# A minibinder for the N-terminal strands of an HNH nuclease domain protein

The binder covers a patch near the N-terminus of an HNH nuclease domain-containing protein from Caudoviricetes. Two strands expose leucine and phenylalanine side chains there, with an acidic loop between them and a histidine on a neighbouring helix.

Target sequence: MNWHELFLYDPETGKLFWKVTRSNRAVAGTEAGTFDKDGYVNINTDGKVRKAHRIIWDMLHPEDKVKPDEQIDHINHIRDDNRPDNLRKVSSRGNRMNMSLTDRNTSGVLGVSWSRHKNAWRVYITVHSRFKHLGYRDTLEEAAMLRKAAEVKYGFHENHGAKNEAKK

Starting binder, 82 residues: QEETEEEEVARARKSFERVAAGLKKKTATELIKMIAREMASFSRAKAKEEFVELLMEKLEESPPGSKKAERLLNILSQLLSN

A model of the two together, with the target as the first chain:
């Protein structure tokens, strides 16, 4: 699908606008999309619901379109902020590492979750059934480093990622 | 009463004048919405081509790196991606 046939994109706001009139809900010159429960913008085209950030990525990067195993991530964690500088293409594994865990703890790094209150990554560890809050870090990479340091400090076995036991 | 090709091309020129008048005064969002409506109003390729050609000429007049030029580049890159 050539998305430029349906939309004009405003890079200053990250918004898509209909370039054609297709229905009473898709009128030329009006903003395309509606919010879903998770804060993403969804666009209904041809009976299919699509994520606006995937459409926008493909419009901005026609030579590097989103593959089925790839995701488009929001760098500032604001899911409807689809400005060009806020979008990053990641693999499914990389996307889990960067995802907010406020509802499910899905960072991909055990003991690291996003805090909307602090606007930062929360780091914690459970040692012998005792919860310890280790602090906050601005990036997932820094948070993962703090978690790893704690794992070493407390003699924590690294079976939580499965990846480490194979190496030793 | 159908619009002739020449009448539609003339209307495309009027559409361009409205967009050009707004390049300094309107927000980027207002311009995008306006252009989306104007493009949707053209049924003939020649009218669309005239509108795009005039935007290209306006870009050529615009100072490189200016906000006006950046807006026109964004718009034209999208219109020419068809």
């Amino acid at each position: 699908m050539n998305w430029h046939e349906l939309f004009l994109y405003d890079p200053e706001t990250g918004k898509l606008f209909w370039k054609v009139t297709r229905s009473n809900r898709a009128v030329a010159g009006t903003e395309a999309g509606t919010f879903d429960k998770d804060g993403y913008v969804n666009i209904n085209t041809d009976g299919k619901v699509r994520k606006a950030h995937r459409i926008i990525w493909d419009m901005l990067h026609p030579e590097d379109k989103v593959k089925p195993d790839e995701q488009i991530d929001h760098i500032n964690h604001i899911r409807d902020d689809n400005r060009p500088d806020n979008l990053r293409k990641v693999s499914s594994r990389g996307n889990r590492m960067n995802m907010s865990l406020t509802d499910r703890n899905t960072s991909g790094v055990l003991g690291v979750s996003w805090s909307r209150h602090k606007n930062a990554w929360r780091v914690y560890i459970t040692v012998h059934s005792r919860f310890k809050h280790l602090g906050y870090r601005d990036t997932l990479e820094e948070a993962a480093m703090l978690r790893k340091a704690a794992e070493v400090k407390y003699g924590f076995h690294e079976n939580h990622g499965a990846k480490n036991e194979a190496k030793k | 009463q159908e619009e002739t090709e020449e009448e539609e091309v003339a209307r495309a020129r009027k559409s361009f004048e409205r967009v050009a008048a707004g390049l300094k005064k309107k927000t980027a969002t207002e311009l995008i919405k306006m252009i989306a409506r104007e493009m949707a109003s053209f049924s003939r390729a020649k009218a669309k081509e005239e509108f795009v050609e005039l935007l290209m000429e306006k870009l050529e007049e615009s100072p490189p790196g200016s906000k006006k030029a950046e807006r026109l580049l964004n718009i034209l890159s999208q219109l020419l991606s068809n």

All structures and binding changes described here come from a computational model that evaluates predicted interfaces, and none is measured.

The starting binder meets the patch mainly with two helices. On helix 2, Ile32 lies against target Leu8, Asp10 and Phe17, and Ile35 also touches that leucine. Binder Thr29 hydrogen-bonds to target Asp10 and rests on Phe17, binder Lys33 covers target Phe17 and Gly29, and binder Ala28 meets target Glu12. On helix 4, Asn74 touches target Pro11, while Gln78 contacts target His4, Leu8 and Tyr9 and hydrogen-bonds to the tyrosine's backbone. Just beyond that helix, binder Ser81 rests on target His4.

Each mutant is compared with the parent, meaning the best design up to that point. Substitutions are always in the binder.

## The periphery and the C-terminal tail

The first mutant combines Lys48Arg and Glu49Arg on helix 3, where neither original residue has a steady target contact. In the model, the pair appears to impair binding, and it is dropped. Neither arginine engages the target. Replacing the glutamate reverses a charge, which might unsettle the helix, but the contacts offer no explanation.

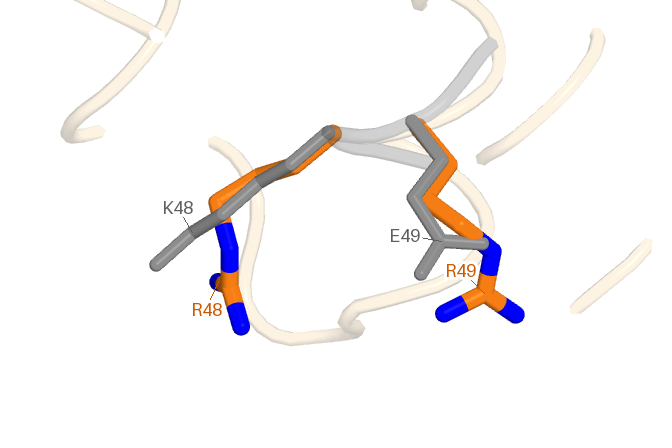
Lys48Arg and Glu49Arg, with no target residue close enough to draw; close-ups show old side chains in gray, new ones in orange and target residues in blue. These views use one predicted model apiece and draw its polar contacts as dashes; some don't hold up in repeat predictions, and the text doesn't count them.

Ser41Thr alters a helix 2 residue with no steady contact, and the accompanying Ser81Ile replaces the serine on target His4. For this pair, the model expects binding to fall. The binder shifts, leaving Ile81 only grazing target His4, Asn105 and Thr106. Binder Met56, Glu57 and Glu60 now reach target Phe131, Lys118 and Arg122 respectively, the last through a salt bridge. Helix 2 loses its contacts with target Leu8, Asp10 and Glu12, and the new ones apparently do not compensate.

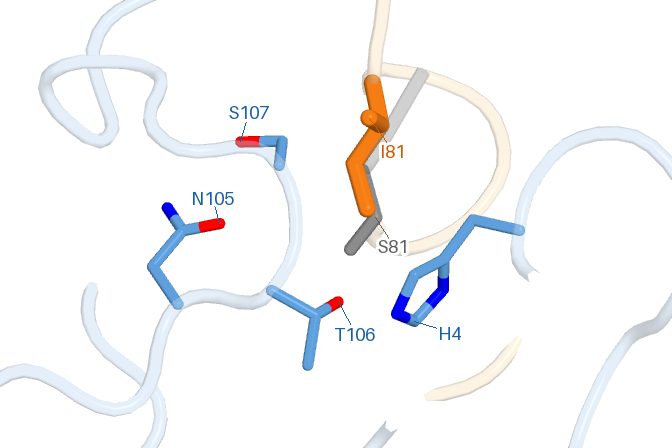
Ser81Ile with target His4, Asn105, Thr106 and Ser107, the old binder laid onto the new pose.

Ser81Ile next comes with Ala10Glu and Lys14Glu, two helix 1 positions without steady contacts. The three probably leave the binder holding the target less tightly, by the model's estimate. None of the new side chains settles on the target, and both Ile81 and Gln78 lose touch with target His4. A looser C-terminal end is a plausible cause.

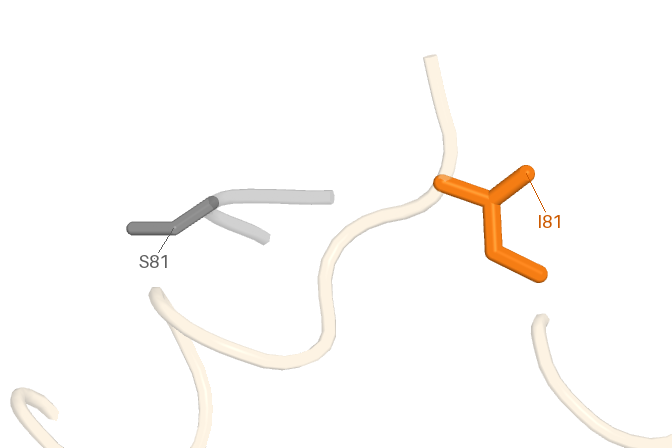
Ser81Ile with the old binder laid onto the new pose and no target residue near enough to draw.

Ser81Ile alone exchanges the small hydroxyl side chain beside target His4 for a branched hydrocarbon. It appears to impair predicted binding severely, and the model cannot place the binder with confidence. The starting design may accommodate the extra bulk poorly, though there is no reliable pose in which to check.

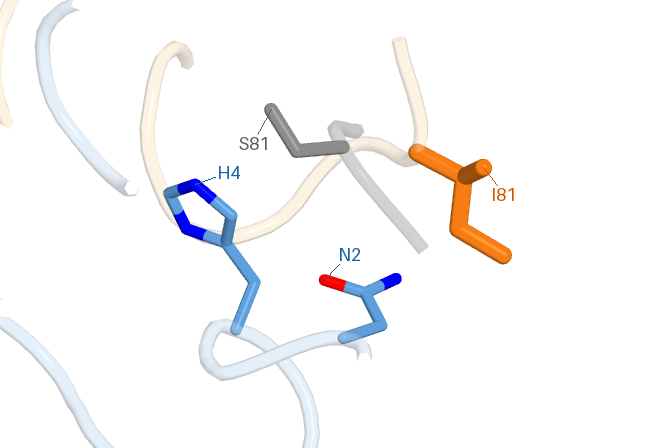
Ser81Ile beside target Asn2 and His4, with the mutant laid onto the parent's pose.

Arg44Ser shortens a residue in the loop between helices 2 and 3 that has no steady target contact. The model expects binding to fall sharply and finds no dependable pose. The interface does not account for this; the arginine may help organize the binder itself. The starting design remains the parent.

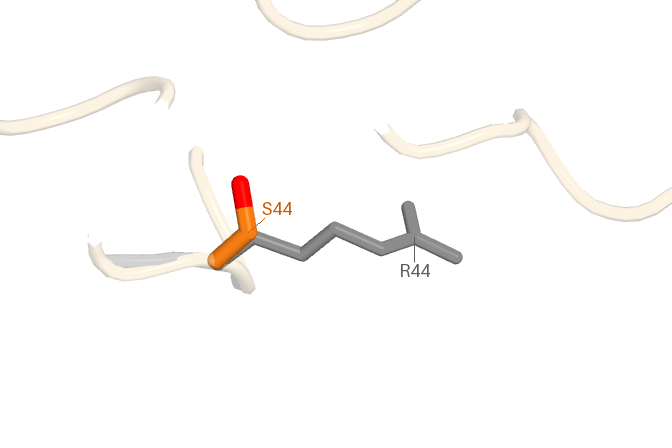
Arg44Ser laid onto the parent's pose, with no target residue close enough to draw.

## Helices 4 and 2 along the strands

Met56Lys, Asn74Gln and Ser81Ile are made together. In the parent, Met56 on helix 3 has no steady contact, Asn74 touches target Pro11 and Ser81 touches target His4. The model suggests that this mutant probably binds more tightly, and it becomes the parent.

The pose shifts. Gln74 keeps the proline contact and adds a hydrogen bond to the backbone of target Tyr9, Ile81 lies against target His4, and Lys56 stays clear of the interface. Glutamine's extra methylene plausibly brings its amide within reach of the strand edge, but no substitution can take sole credit. Given its result alone, Ile81 seems to depend on the changes that accompany it.

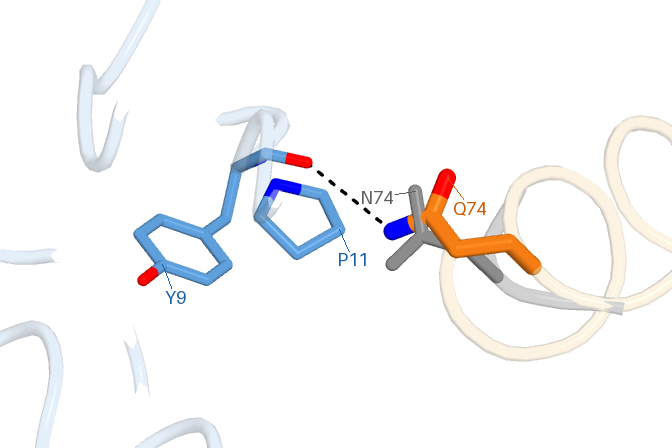
Asn74Gln with target Tyr9 and Pro11.

Ala36Ile and Arg37Pro change adjacent helix 2 residues. The alanine lightly brushes target Leu8, Trp18, Lys19, Ala28 and Gly29, and the arginine grazes the last two. Together they appear to impair modelled binding greatly, with no trustworthy pose remaining. Proline lacks the backbone NH that a helix needs, and isoleucine may crowd a close approach to the target. Either could be responsible.

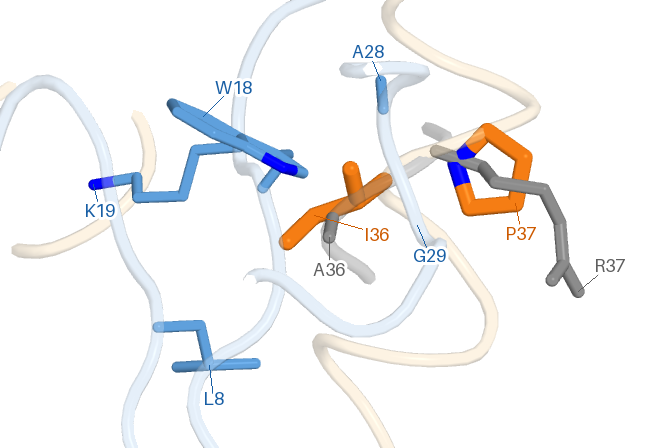
Ala36Ile and Arg37Pro with target Leu8, Trp18, Lys19, Ala28 and Gly29.

Lys33Arg keeps the positive charge on the residue covering target Phe17 and Gly29. For this substitution, the model expects binding to fall. The arginine still touches the phenylalanine but loses the glycine, while binder Leu79 gains contact with target Leu8. Lysine's slender chain may fit this spot better than a broad guanidinium group does.

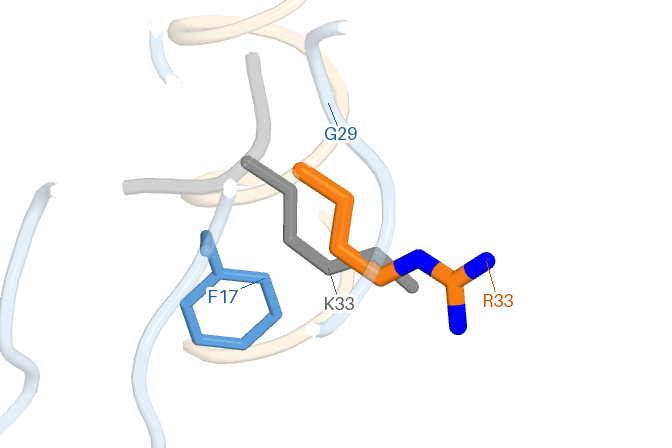
Lys33Arg with target Phe17 and Gly29.

Lys14Glu, now alone, reverses a charge on helix 1, away from any steady contact. It probably leaves predicted binding about as tight as before, and the parent is retained. Glu14 stays off the target, yet the interface rearranges. Binder Arg71 forms a salt bridge with target Asp10 and touches Glu12, and binder Ile75 also meets the aspartate. Helix 2 gives up its contacts with target Leu8, Asp10 and Glu12, so gains and losses may roughly cancel.

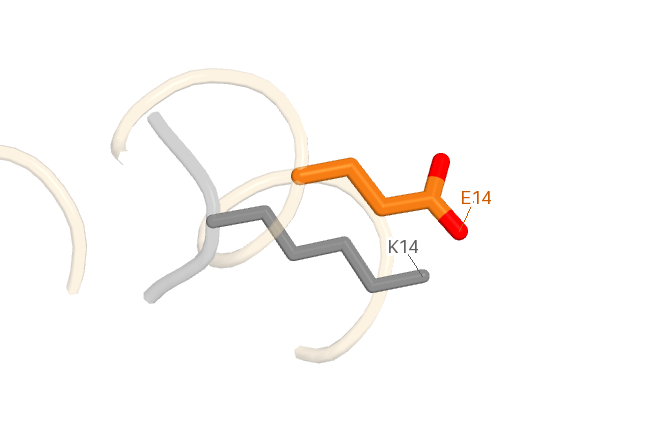
Lys14Glu, with no target residue within drawing distance.

Lys33Leu and Gln74Thr shorten two contact residues: the lysine over target Phe17 and Gly29, and the glutamine against target Pro11 and the Tyr9 backbone. The pair appears to impair computed binding heavily, and the binder has no convincing placement. Both replacements are branched and may lack the necessary reach, but their effects cannot be separated.

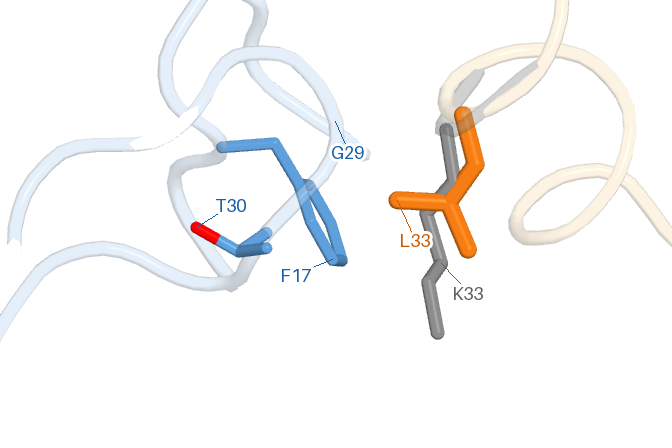
Lys33Leu with target Phe17, Gly29 and Thr30.

The next mutant carries Ala36Asn, Gln78Glu and Asn82Ala. Ala36 skims the region around target Leu8 and Trp18, and the terminal Asn82 skims target Asn2, His4, Glu5 and Lys19. Gln78 touches target Leu8 and Tyr9 and bonds to the latter's backbone. The model expects binding to fall steeply and offers no reliable pose. Glutamate lacks glutamine's hydrogen-bond donor and would put a charge beside a leucine. That makes it a reasonable suspect, although position 36 also gains bulk.

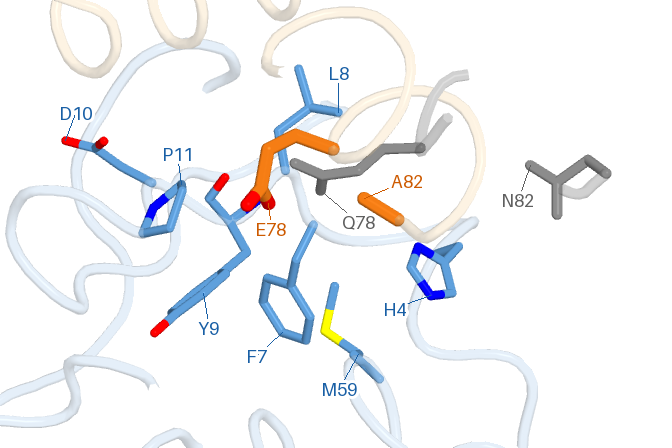
Gln78Glu and Asn82Ala laid onto the parent's pose, with target His4, Phe7, Leu8, Tyr9, Asp10, Pro11 and Met59.

## The acidic loop and the helices around it

Ala10Glu alone adds a charge to helix 1, where the alanine has no steady contact. The binder probably holds the target about as tightly in the model, so the parent stays. Glu10 makes no steady contact either, and the exchange seen with Lys14Glu recurs: binder Arg71 and Ile75 engage the acidic loop as helix 2 loses contacts. This suggests that the model finds two arrangements of similar merit.

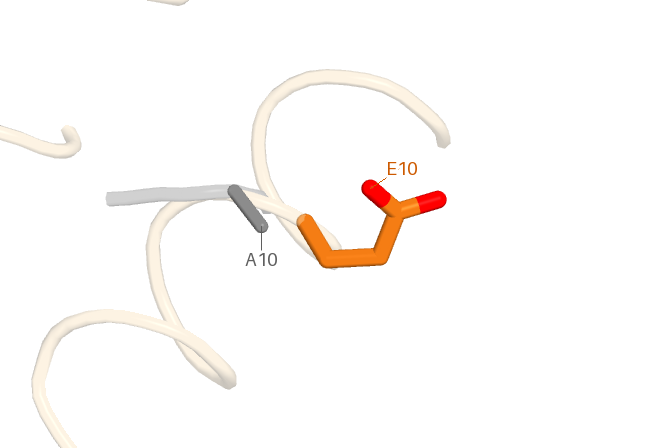
Ala10Glu, with no target residue near enough to be shown.

Ala28Ser and Ser41Thr both lie on helix 2, where the alanine touches target Glu12 and the serine has no steady partner. The pair appears to improve predicted binding and is carried forward. Ser28 keeps the glutamate contact and hydrogen-bonds to target Asp10, which also gains a bond from the backbone of binder Thr29. Thr41 stays off the target. A small hydroxyl donor suits a carboxylate, making Ser28 the likelier contributor, though it is never tested alone.

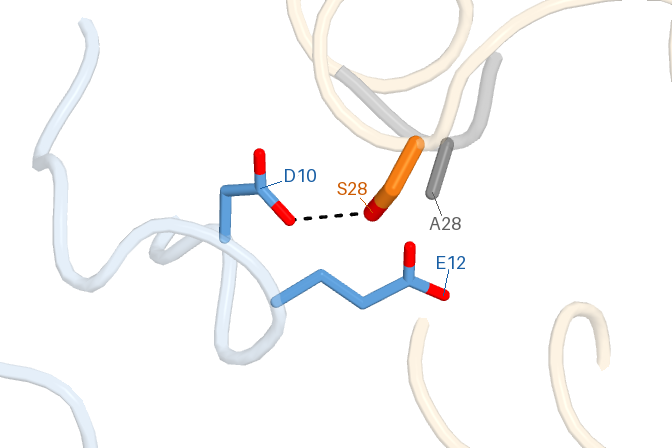
Ala28Ser with target Asp10 and Glu12.

Leu73Lys puts a charge at a helix 4 position with no steady target contact. The model expects binding to hold, and the parent is unchanged. The lysine finds no partner on the target and can presumably reach solvent.

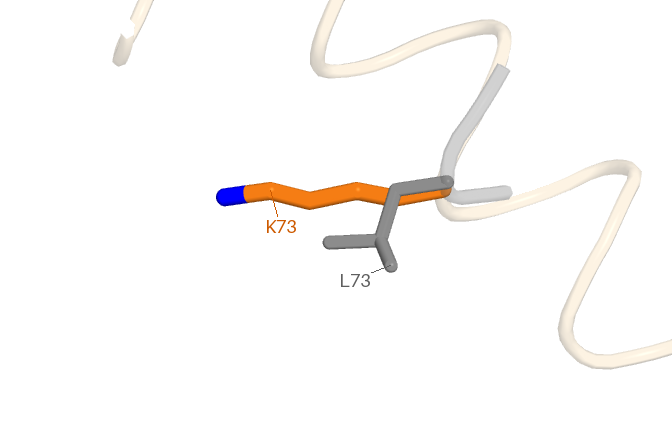
Leu73Lys, with no target residue close enough to draw.

Ile32Lys replaces the side chain that spans target Leu8, Asp10 and Phe17. The prediction is that this probably leaves the binder attached far less tightly, and no credible pose emerges. A lysine might in principle pair with the aspartate, but it would also bring a charge between two nonpolar side chains. Hydrophobic packing seems to matter more here.

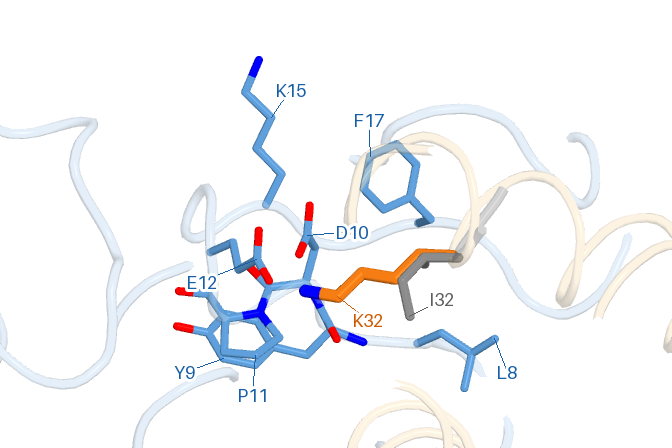
Ile32Lys laid onto the parent's pose, with target Leu8, Tyr9, Asp10, Pro11, Glu12, Lys15 and Phe17.

Ala69Gly removes a methyl group from helix 4 at a position with no steady contact. It appears to improve binding in the model, giving a new parent. The glycine gains no contact, and binder Ile35 loses its contact with target Leu8, so the contacts do not explain the gain. Glycine usually destabilizes helices, which makes this result hard to generalize.

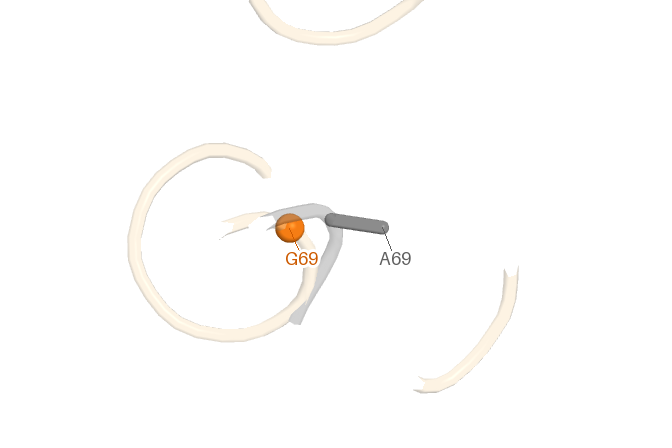
Ala69Gly, with no target residue in drawing range.

Ser28Asp, Ile32Val and Gln74Tyr alter three contact positions. The serine bonds to target Asp10 and touches Glu12, the isoleucine spans target Leu8, Asp10 and Phe17, and the glutamine in this parent touches only target Pro11. The model expects binding to fall a long way and cannot settle on a pose. Aspartate would face two like charges, valine would fill less of the hydrophobic patch, and tyrosine might crowd the proline. Any of these could contribute.

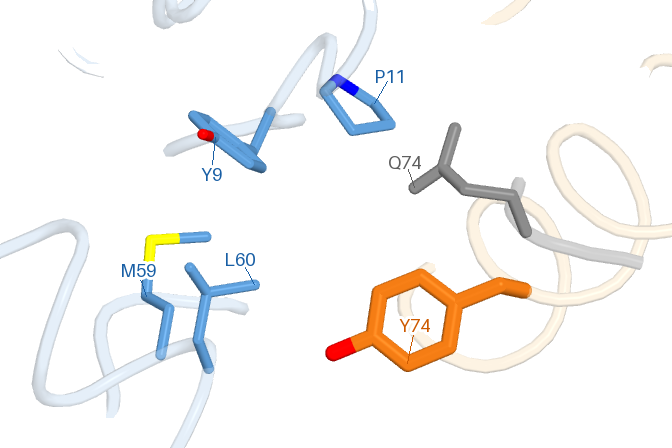
Gln74Tyr laid onto the parent's pose, with target Tyr9, Pro11, Met59 and Leu60.

Ala10Glu and Glu49Arg combine substitutions on helices 1 and 3, neither at a steady contact. They probably leave the binder with a much weaker predicted hold, and are dropped. Both new residues stay off the target. Binder Arg71 pairs with target Asp10 and binder Ile75 meets target Leu8, while Ser28 and the Thr29 backbone lose their bonds to the aspartate. Ala10Glu alone was neutral before those bonds existed, so a similar rearrangement may now cost more. Glu49Arg could also play a part.

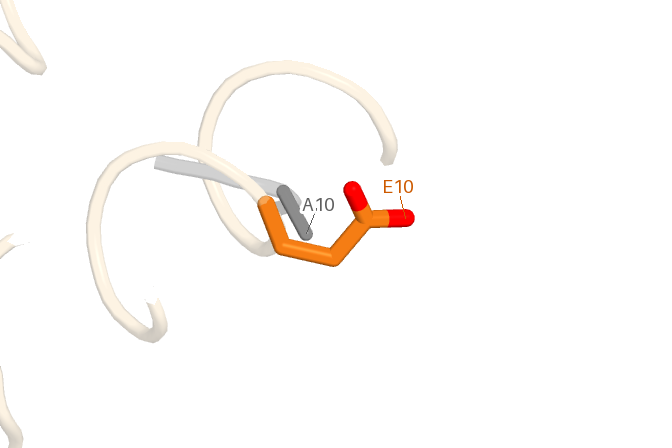
Ala10Glu, with no target residue close enough to appear.

## The interface as a whole

The best design carries Ala28Ser, Ser41Thr, Met56Lys, Ala69Gly, Asn74Gln and Ser81Ile. It is predicted to bind far better than the starting design, and its interface is modelled with confidence.

Final binder: QEETEEEEVARARKSFERVAAGLKKKTSTELIKMIAREMATFSRAKAKEEFVELLKEKLEESPPGSKKGERLLQILSQLLIN

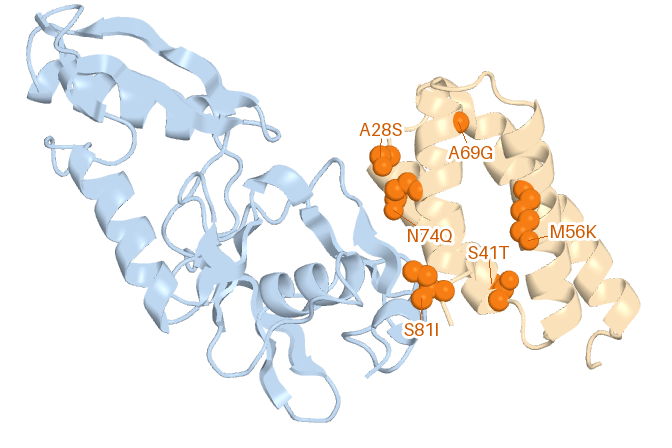
The final complex, with the target in pale blue, the binder in pale orange and side chains that differ from the start as orange spheres.

The predictions favor a hydrophobic centre over target Leu8 and Phe17. Binder Ile32 spans both, with Leu79 adding to the cover on the leucine. Lysine is preferred to arginine at binder position 33, over target Phe17 and Gly29.

At the acidic loop, they favor small hydrogen-bond donors. Binder Ser28 and Thr29 bond to target Asp10, while binder Arg71 forms a salt bridge with target Glu12. Along the strand edge, the favored design uses long, neutral amides: Gln78 bonds to the backbone of target Tyr9, and Gln74 rests on target Pro11. Binder Ile81 covers target His4, but is favored only in designs that also carry Lys56 and Gln74.

The predictions argue against lysine at binder position 32 and against replacing Arg44 with serine, despite its lack of target contacts. With less certainty, because these changes come only in combinations, they also disfavor acids at binder positions 28 and 78, larger residues at 36, proline at 37, threonine or tyrosine at 74 and arginine at 49. Even substitutions far from the patch can rearrange the modelled interface, so each is worth checking for whether helix 2 keeps its hold on target Leu8 and Asp10.